# Substitutions in a minibinder against a cupin domain protein

The target is a cupin type-2 domain-containing protein from unclassified candidate division NC10.

Target sequence: MIVHISEVEGYEAPGELTRVLRFLVDAERTNMRKLTAVMLELEPGQKTHVASHPAEEIYIILEGHPLVRVGDEERTVGPETVLAIASNEPHQISAPEDKVRCFTVASDPPLVVEARRSWKRVK

Starting binder sequence: SAPPGSPASRRYQRRVRRRLRRLNRALENGSAPVEVVVAALERVIADAERRGEDKAALEAKGVRAQSKF

Modelled complex:
């Protein structure tokens, strides 16, 4: 599969810490079962919840200047910054200043089917 | 299982939504361990599925999905 990110619809997470996810690579789009790739989009003022899970993750900041937390490290970073998130390491990304776009890869198949069915679809 | 739209189903839906708001806030603010919140969500899903409450099950699965993203 070869796709431009703009061709992939987004889903808005429920709650007060809303954000948009685009499921770029998952088991519904491809035969890949071990890796999932997601574009995370935050408007200014938005943030993820604090997350911790067995899946390992790699984040690459494509746009913006997020405040990022990985374990005990917390700092504002810019584009081309890479985050390595170990199994069960607490992490959070916030957009205090500008729009943030972050490409993510995870080692486990996430609950993409449930998100696609229950979250609000956006362009 | 109660028919969709019945008084019993509507009461059940309201209880589940109230429960899900608390669990979602716990994920958002980190006030409880993620594994504890996920275990509670699994119980909500199982109960809703057992009752044939498909809408409640779907909403609970949506909150559970946030624990992975």

All structures here are predicted, and each binding outcome comes from scoring their interfaces, not from measurement.

## Round 1: N24S + F69M

What do serine in the binder's first helix and methionine at its tip do?

Result: The variant is predicted to bind worse. Neither it nor the starting design docks reliably, so contacts cannot explain why. The start remains the parent sequence.

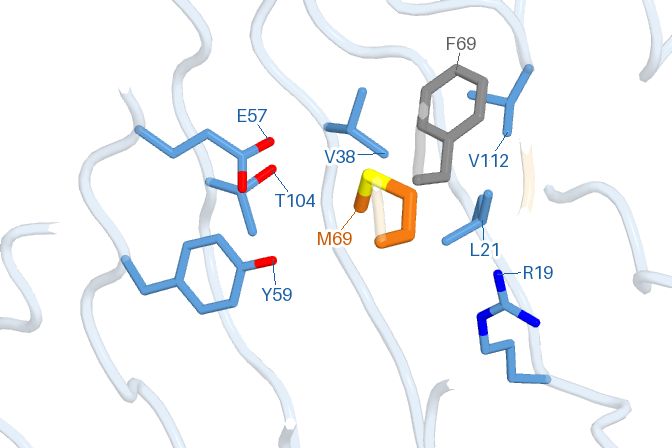
F69M near target R19, L21 and V112, with the old side chain gray, the new one orange and target residues blue. Here and below, any dashes link polar atoms that lie close in one sampled model; only those that persist from model to model count as bonds in the text.

## Round 2: K68R

Does exchanging one positive side chain for another in helix 3 matter?

Result: K68R is predicted to bind far better and becomes the parent sequence. The binder now docks confidently, with R68 hydrogen bonding to target H53, resting against H53 and L111, and forming salt bridges with E57 and D108. Arginine's broad guanidinium group may reach partners that lysine cannot.

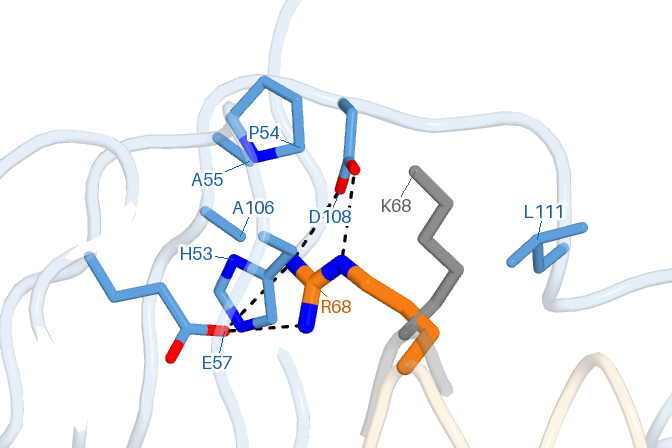
K68R with target H53, E57, D108 and L111.

## Round 3: L27I + R68A

What if that arginine shrinks to alanine while binder L27 becomes isoleucine?

Result: This pair is superior by the score and is carried forward. I27 lies against target H49, as leucine did, while A68 trades the arginine's contacts for target P110. Binder N24 gains a hydrogen bond to the target's P14 backbone, and F69 meets target V112. Binder A65 leaves target W119, and backbone bonds to target H49 and R19 disappear. The binder may be settling into a fit that outweighs the lost salt bridges.

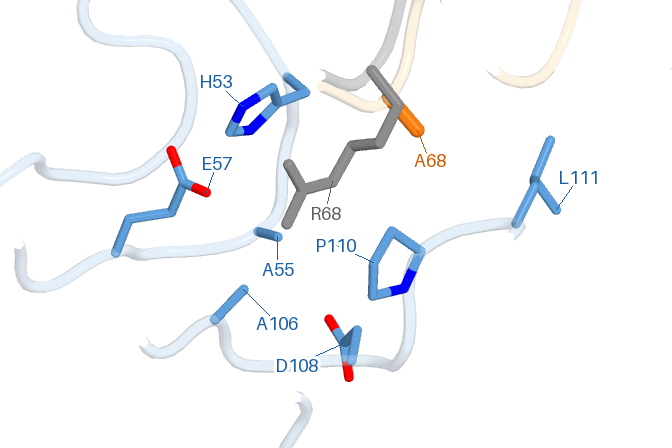
R68A with target H53, D108 and P110.

## Round 4: N29R + Q66N

How does the binder fare with arginine at 29 and a shorter amide at 66?

Result: It is predicted to bind better, and both substitutions join the parent sequence. N66 keeps glutamine's hydrogen bond to target R19 and its packing against P14. It loses the bond to P14's backbone, but touches target W119 and bonds to H49 through its own backbone. Position 29 has no lasting target contact either way, though this round cannot separate the substitutions.

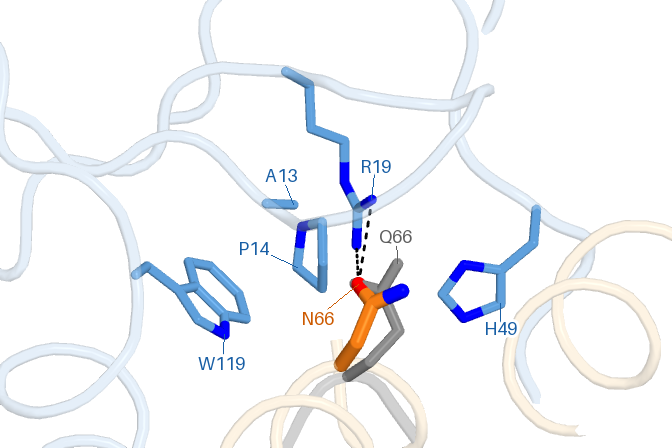
Q66N with target P14, R19, H49 and W119.

## Round 5: I27L + A68R

What happens when leucine and arginine return in this background?

Result: The reversal is inferior by the score, so I27 and A68 stay. R68 regains its hydrogen bond to target H53 and salt bridge with D108, but L27 only grazes target H49. Looser packing, or the cost of stripping water from charges, could be responsible.

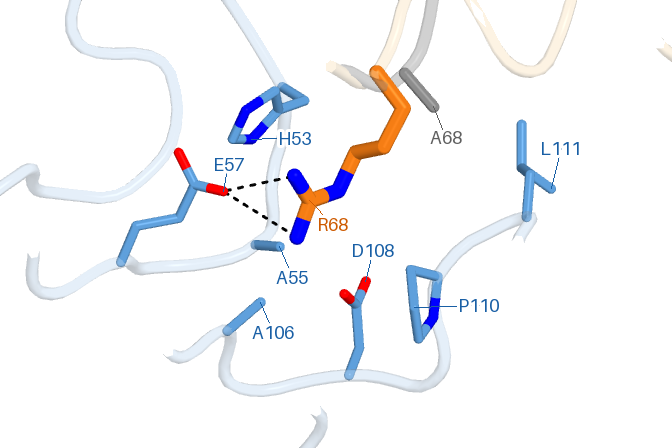
A68R with target H53, E57 and D108.

## Round 6: E28L + K61L

What comes of replacing two charged binder residues with leucine?

Result: Predicted binding is far worse, with no reliable docking. In the parent sequence, E28 packs against target E16 and L17 and hydrogen bonds to their backbone, while K61 rests on target E114. Leucine's side chain cannot make those bonds, a plausible part of the loss.

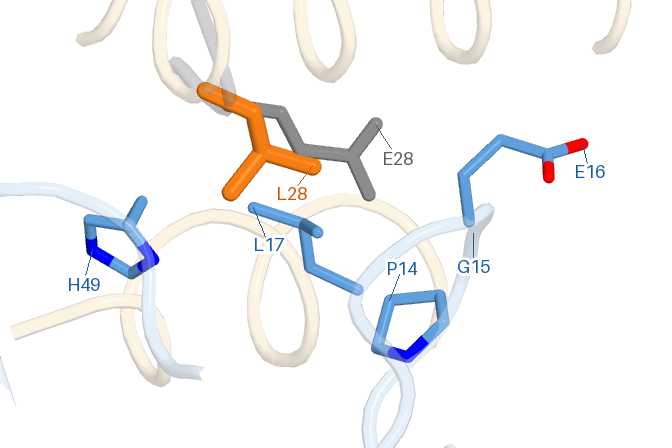
E28L overlaid on the parent's pose, near target E16 and L17.

## Round 7: E28D + F69Y

How about a shorter acid and an added ring hydroxyl?

Result: The design is predicted to bind worse. D28 bonds to the backbone of target E16 but no longer L17, and sits near E16's negative charge. Y69 keeps phenylalanine's contacts with target L21, F23 and W119 but exchanges V112 for P110. Charge repulsion may contribute, despite a new salt bridge from binder R29 to E16.

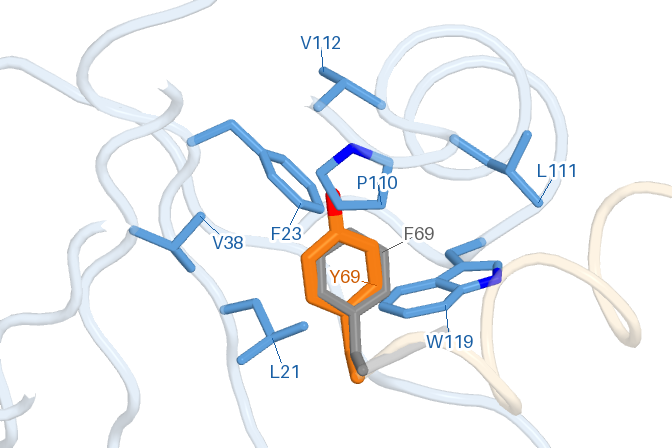
F69Y with target L21, F23, P110, V112 and W119.

## Round 8: G62Q

What does a side chain do in place of the binder's G62?

Result: By the score, glutamine is inferior. Q62 retains the backbone bond to target W119, packs against P14, S118 and W119, and bonds to S118's backbone. However, binder L58 loses target R117. The added contacts do not explain the decline, though making room for glutamine may shift the helix.

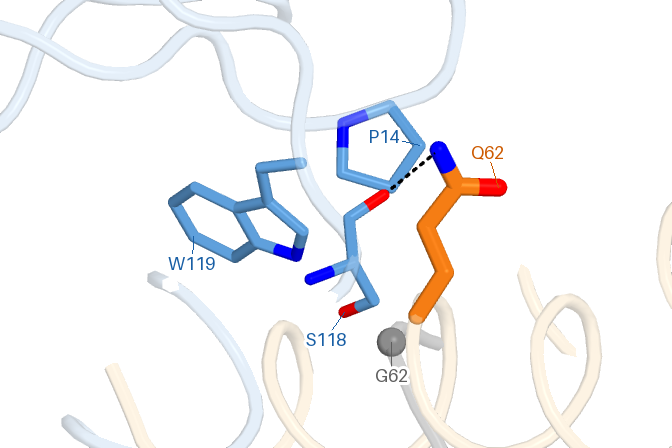
G62Q with target P14, S118 and W119.

## Round 9: G62P + A68Y

And if two small residues in helix 3 become proline and tyrosine?

Result: This variant is predicted to bind far worse. P62 keeps the backbone bond to target W119 and touches S118. Y68 packs against target H53, P110 and L111, where alanine made little contact. Binder L58 loses target R117 and S118, perhaps because proline distorts the helix.

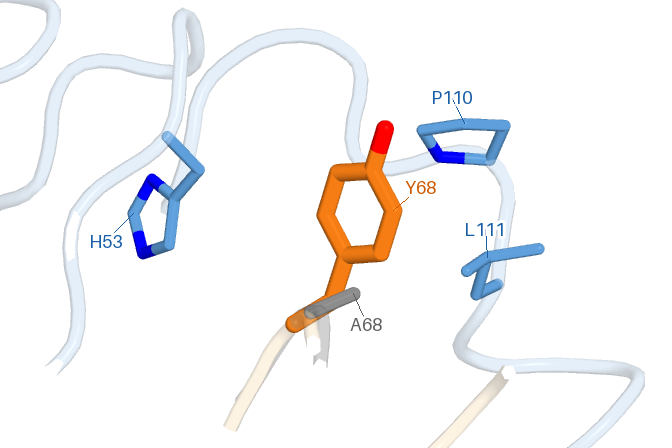
A68Y with target H53, P110 and L111.

## Round 10: E28D + A68Y

How does the same tyrosine behave alongside aspartate at 28?

Result: The combination is inferior by the score. Y68 contacts target H53 and L111 and bonds to H53 through its backbone. D28 again gives up the bond to target L17 and approaches E16's charge, while binder N66 loses target W119. The echo of round 7 casts suspicion on aspartate without isolating it.

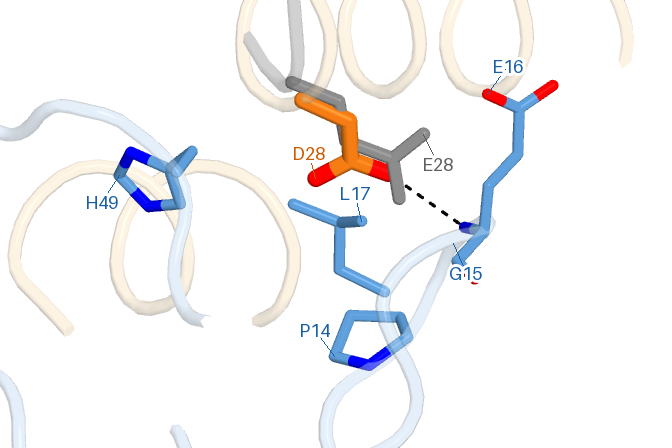
E28D with target G15, E16 and L17.

## Round 11: I27A + A65E

What follows from trimming binder position 27 and putting an acid at 65?

Result: The pair is far inferior by the score, and no dependable complex emerges. Alanine probably cannot match I27's reach to target H49. Binder A65 sat against target L111 and A115, a nonpolar spot likely to resist a larger, charged group.

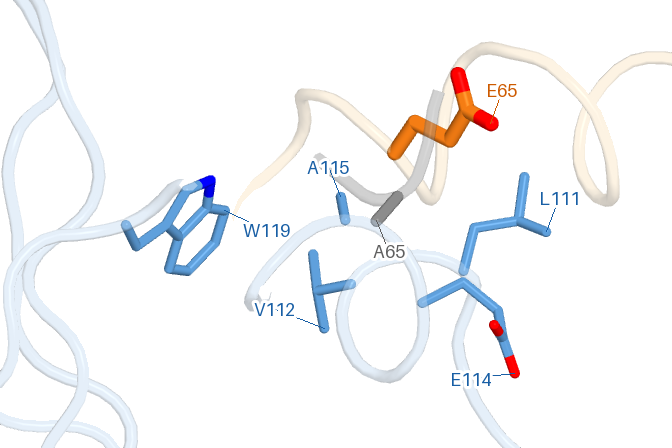
A65E with target L111, E114 and A115.

## Round 12: E28W + N66L

How do hydrophobic side chains compare at these two polar binder positions?

Result: The variant is predicted to bind much worse. W28 leaves the target's E16 and L17 backbone to lie against R19, T48 and H49. L66 still touches target P14 and W119 but loses the bonds to R19 and H49. Packing apparently does not replace these hydrogen bonds.

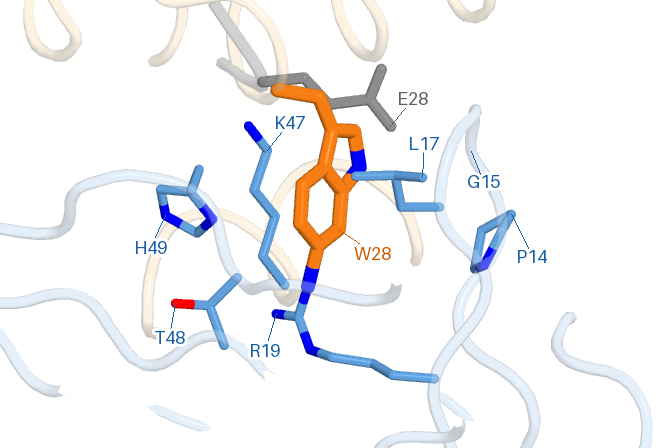
E28W with target R19, T48 and H49.

## Round 13: E28N + A65L

What about a neutral amide at 28 with leucine at 65?

Result: Binding is predicted to be far worse, and the binder's placement becomes uncertain. Asparagine lacks the reach and charge that glutamate brought to the target backbone, and leucine may crowd target L111 and A115. Either could be the cause.

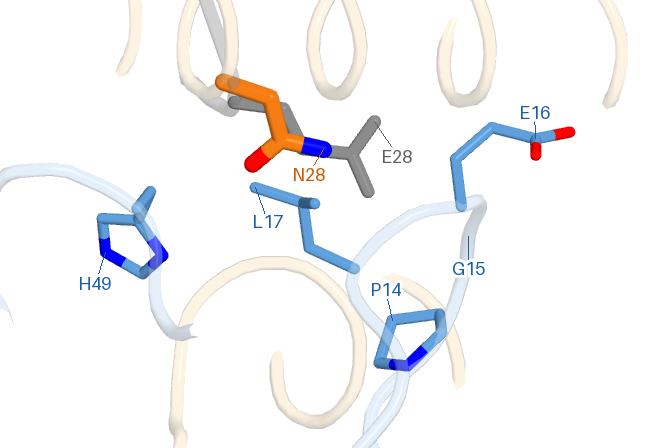
E28N overlaid on the parent's pose, near target E16 and L17.

## Round 14: N66D

Does it matter whether binder position 66 is an amide or an acid?

Result: The acid is far inferior by the score, with no convincing docked arrangement. Aspartate might seem suited to target R19, but its side chain cannot donate a hydrogen bond, and burying its charge beside target P14 and W119 may be costly.

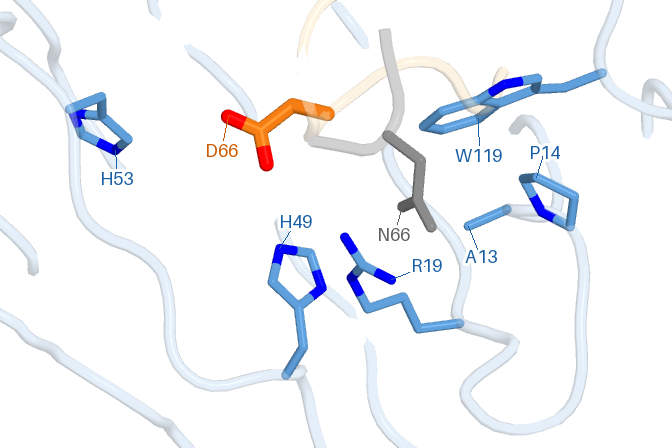
N66D overlaid on the parent's pose, near target P14, R19 and W119.

## Round 15: G62L + S67Q

What is the effect of enlarging binder positions 62 and 67?

Result: The design is predicted to bind far worse and lacks a trustworthy pose. G62 bonded to target W119 through its backbone, while S67 only brushed target H49. Extra bulk may obstruct the helix's close approach.

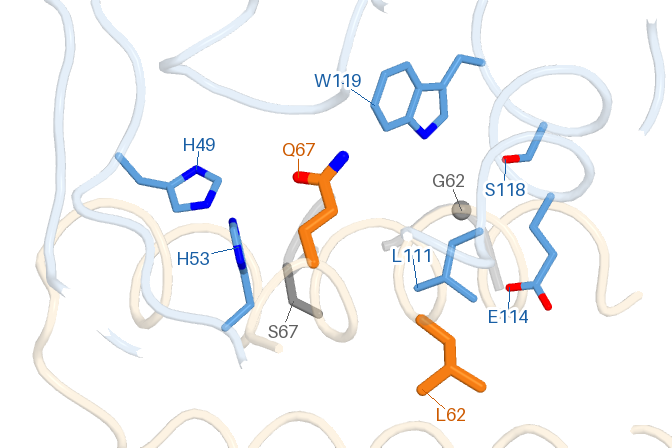
G62L + S67Q overlaid on the parent's pose, near target H49, S118 and W119.

## Round 16: E28F + N66P

Where do phenylalanine at 28 and proline at 66 lead?

Result: They leave the design far inferior by the score, without a settled placement. Neither side chain can supply the hydrogen bonds made to target E16, L17 or R19, and proline may also disrupt helix 3.

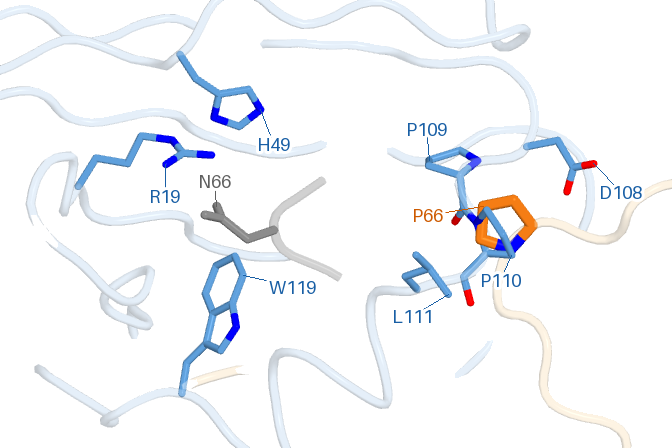
N66P overlaid on the parent's pose, near target R19, H49 and W119.

## Round 17: I27V + E28L

How do valine and leucine fare side by side in helix 1?

Result: Much worse binding is predicted. V27 hardly reaches target H49. L28 packs against target E16, L17 and H49 without glutamate's hydrogen bonds. New salt bridges from binder R25 and R29 to E16 apparently cannot compensate.

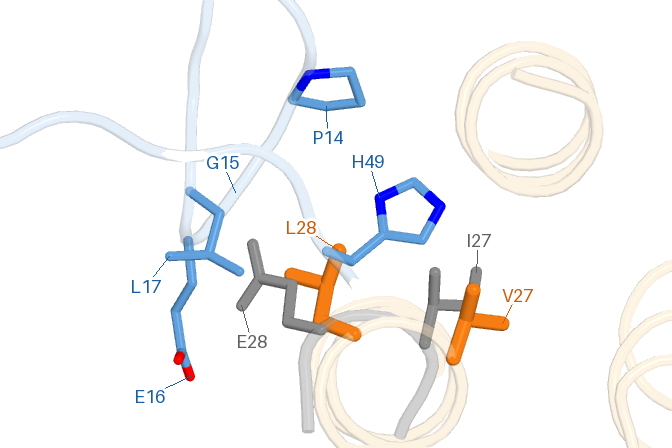
I27V + E28L with target E16, L17 and H49.

## Round 18: N66Q

What happens when glutamine alone returns to position 66?

Result: N66Q is predicted to bind worse. Q66 bonds to target R19 and the P14 backbone and touches H49, but loses the packing against P14 and W119 and its backbone bond to H49. This isolates a preference for asparagine, probably because the shorter amide fits more snugly.

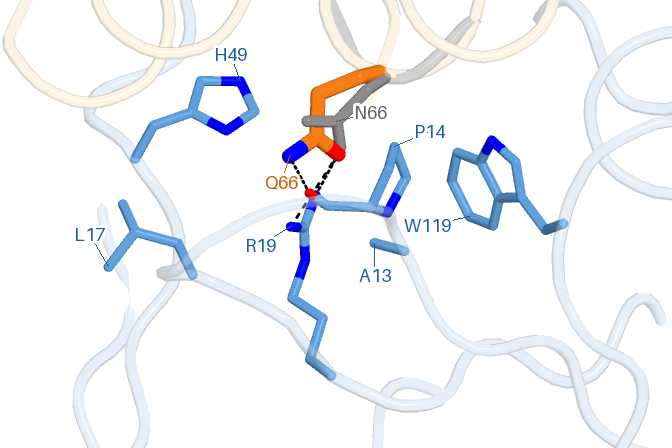
N66Q with target P14, R19, H49 and W119.

## Round 19: F69I

How does a branched side chain compare with the binder's terminal ring?

Result: Isoleucine is far inferior by the score, and docking becomes unreliable. F69 nestles among target L21, F23, V112 and W119. This pocket seems to need the size or flatness of a ring as well as hydrophobicity.

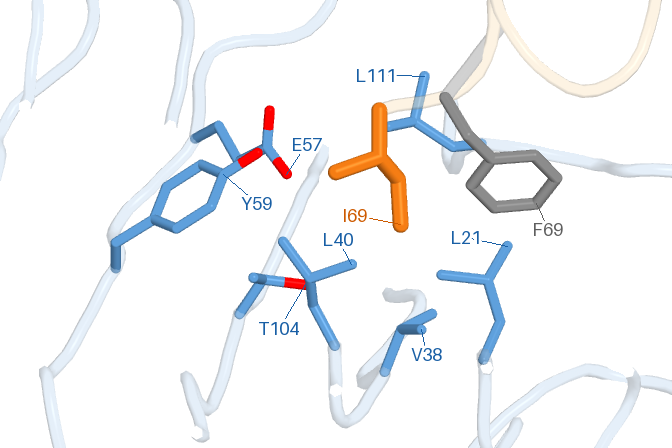
F69I with target L21, V38 and L111.

## The final design: L27I + N29R + Q66N + K68A

The best design is the parent sequence from round 4. It has a confidently modelled interface and is predicted to bind far better than the start.

Final sequence: SAPPGSPASRRYQRRVRRRLRRLNRAIERGSAPVEVVVAALERVIADAERRGEDKAALEAKGVRANSAF

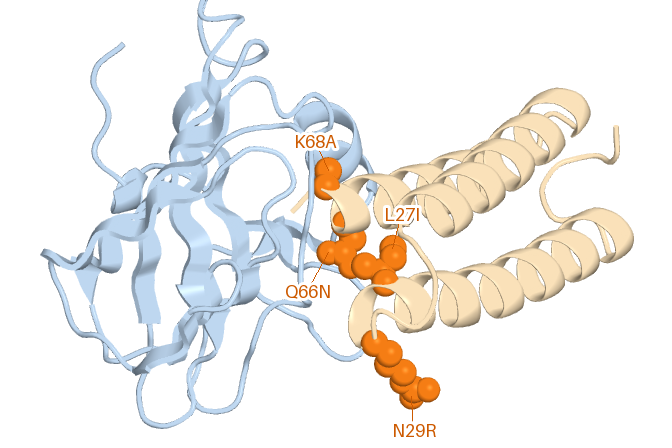
The final complex, with the target pale blue, the binder pale orange and side chains that differ from the start as orange spheres.

## What this target wants from a binder

The clearest predicted preferences come from single substitutions. They favor asparagine at binder position 66, bonding to target R19 and H49; phenylalanine at 69, filling the hydrophobic pocket; and glycine at 62, close to target W119.

Paired substitutions give less direct support to glutamate at 28 for the target's E16 and L17 backbone, isoleucine at 27 against target H49, and alanine at 65 and 68. Binder N24, L58, K61 and R64 complete the interface, with R64 forming a salt bridge to target E114, but none is tested alone.

The predictions favor avoiding an acid at 66, proline in helix 3, bulk at 62 or 65, and hydrophobic replacements for the hydrogen-bonding side chains at 28 and 66. Extra contacts and salt bridges often accompany worse predicted binding, so a precise fit appears to matter more than adding interactions.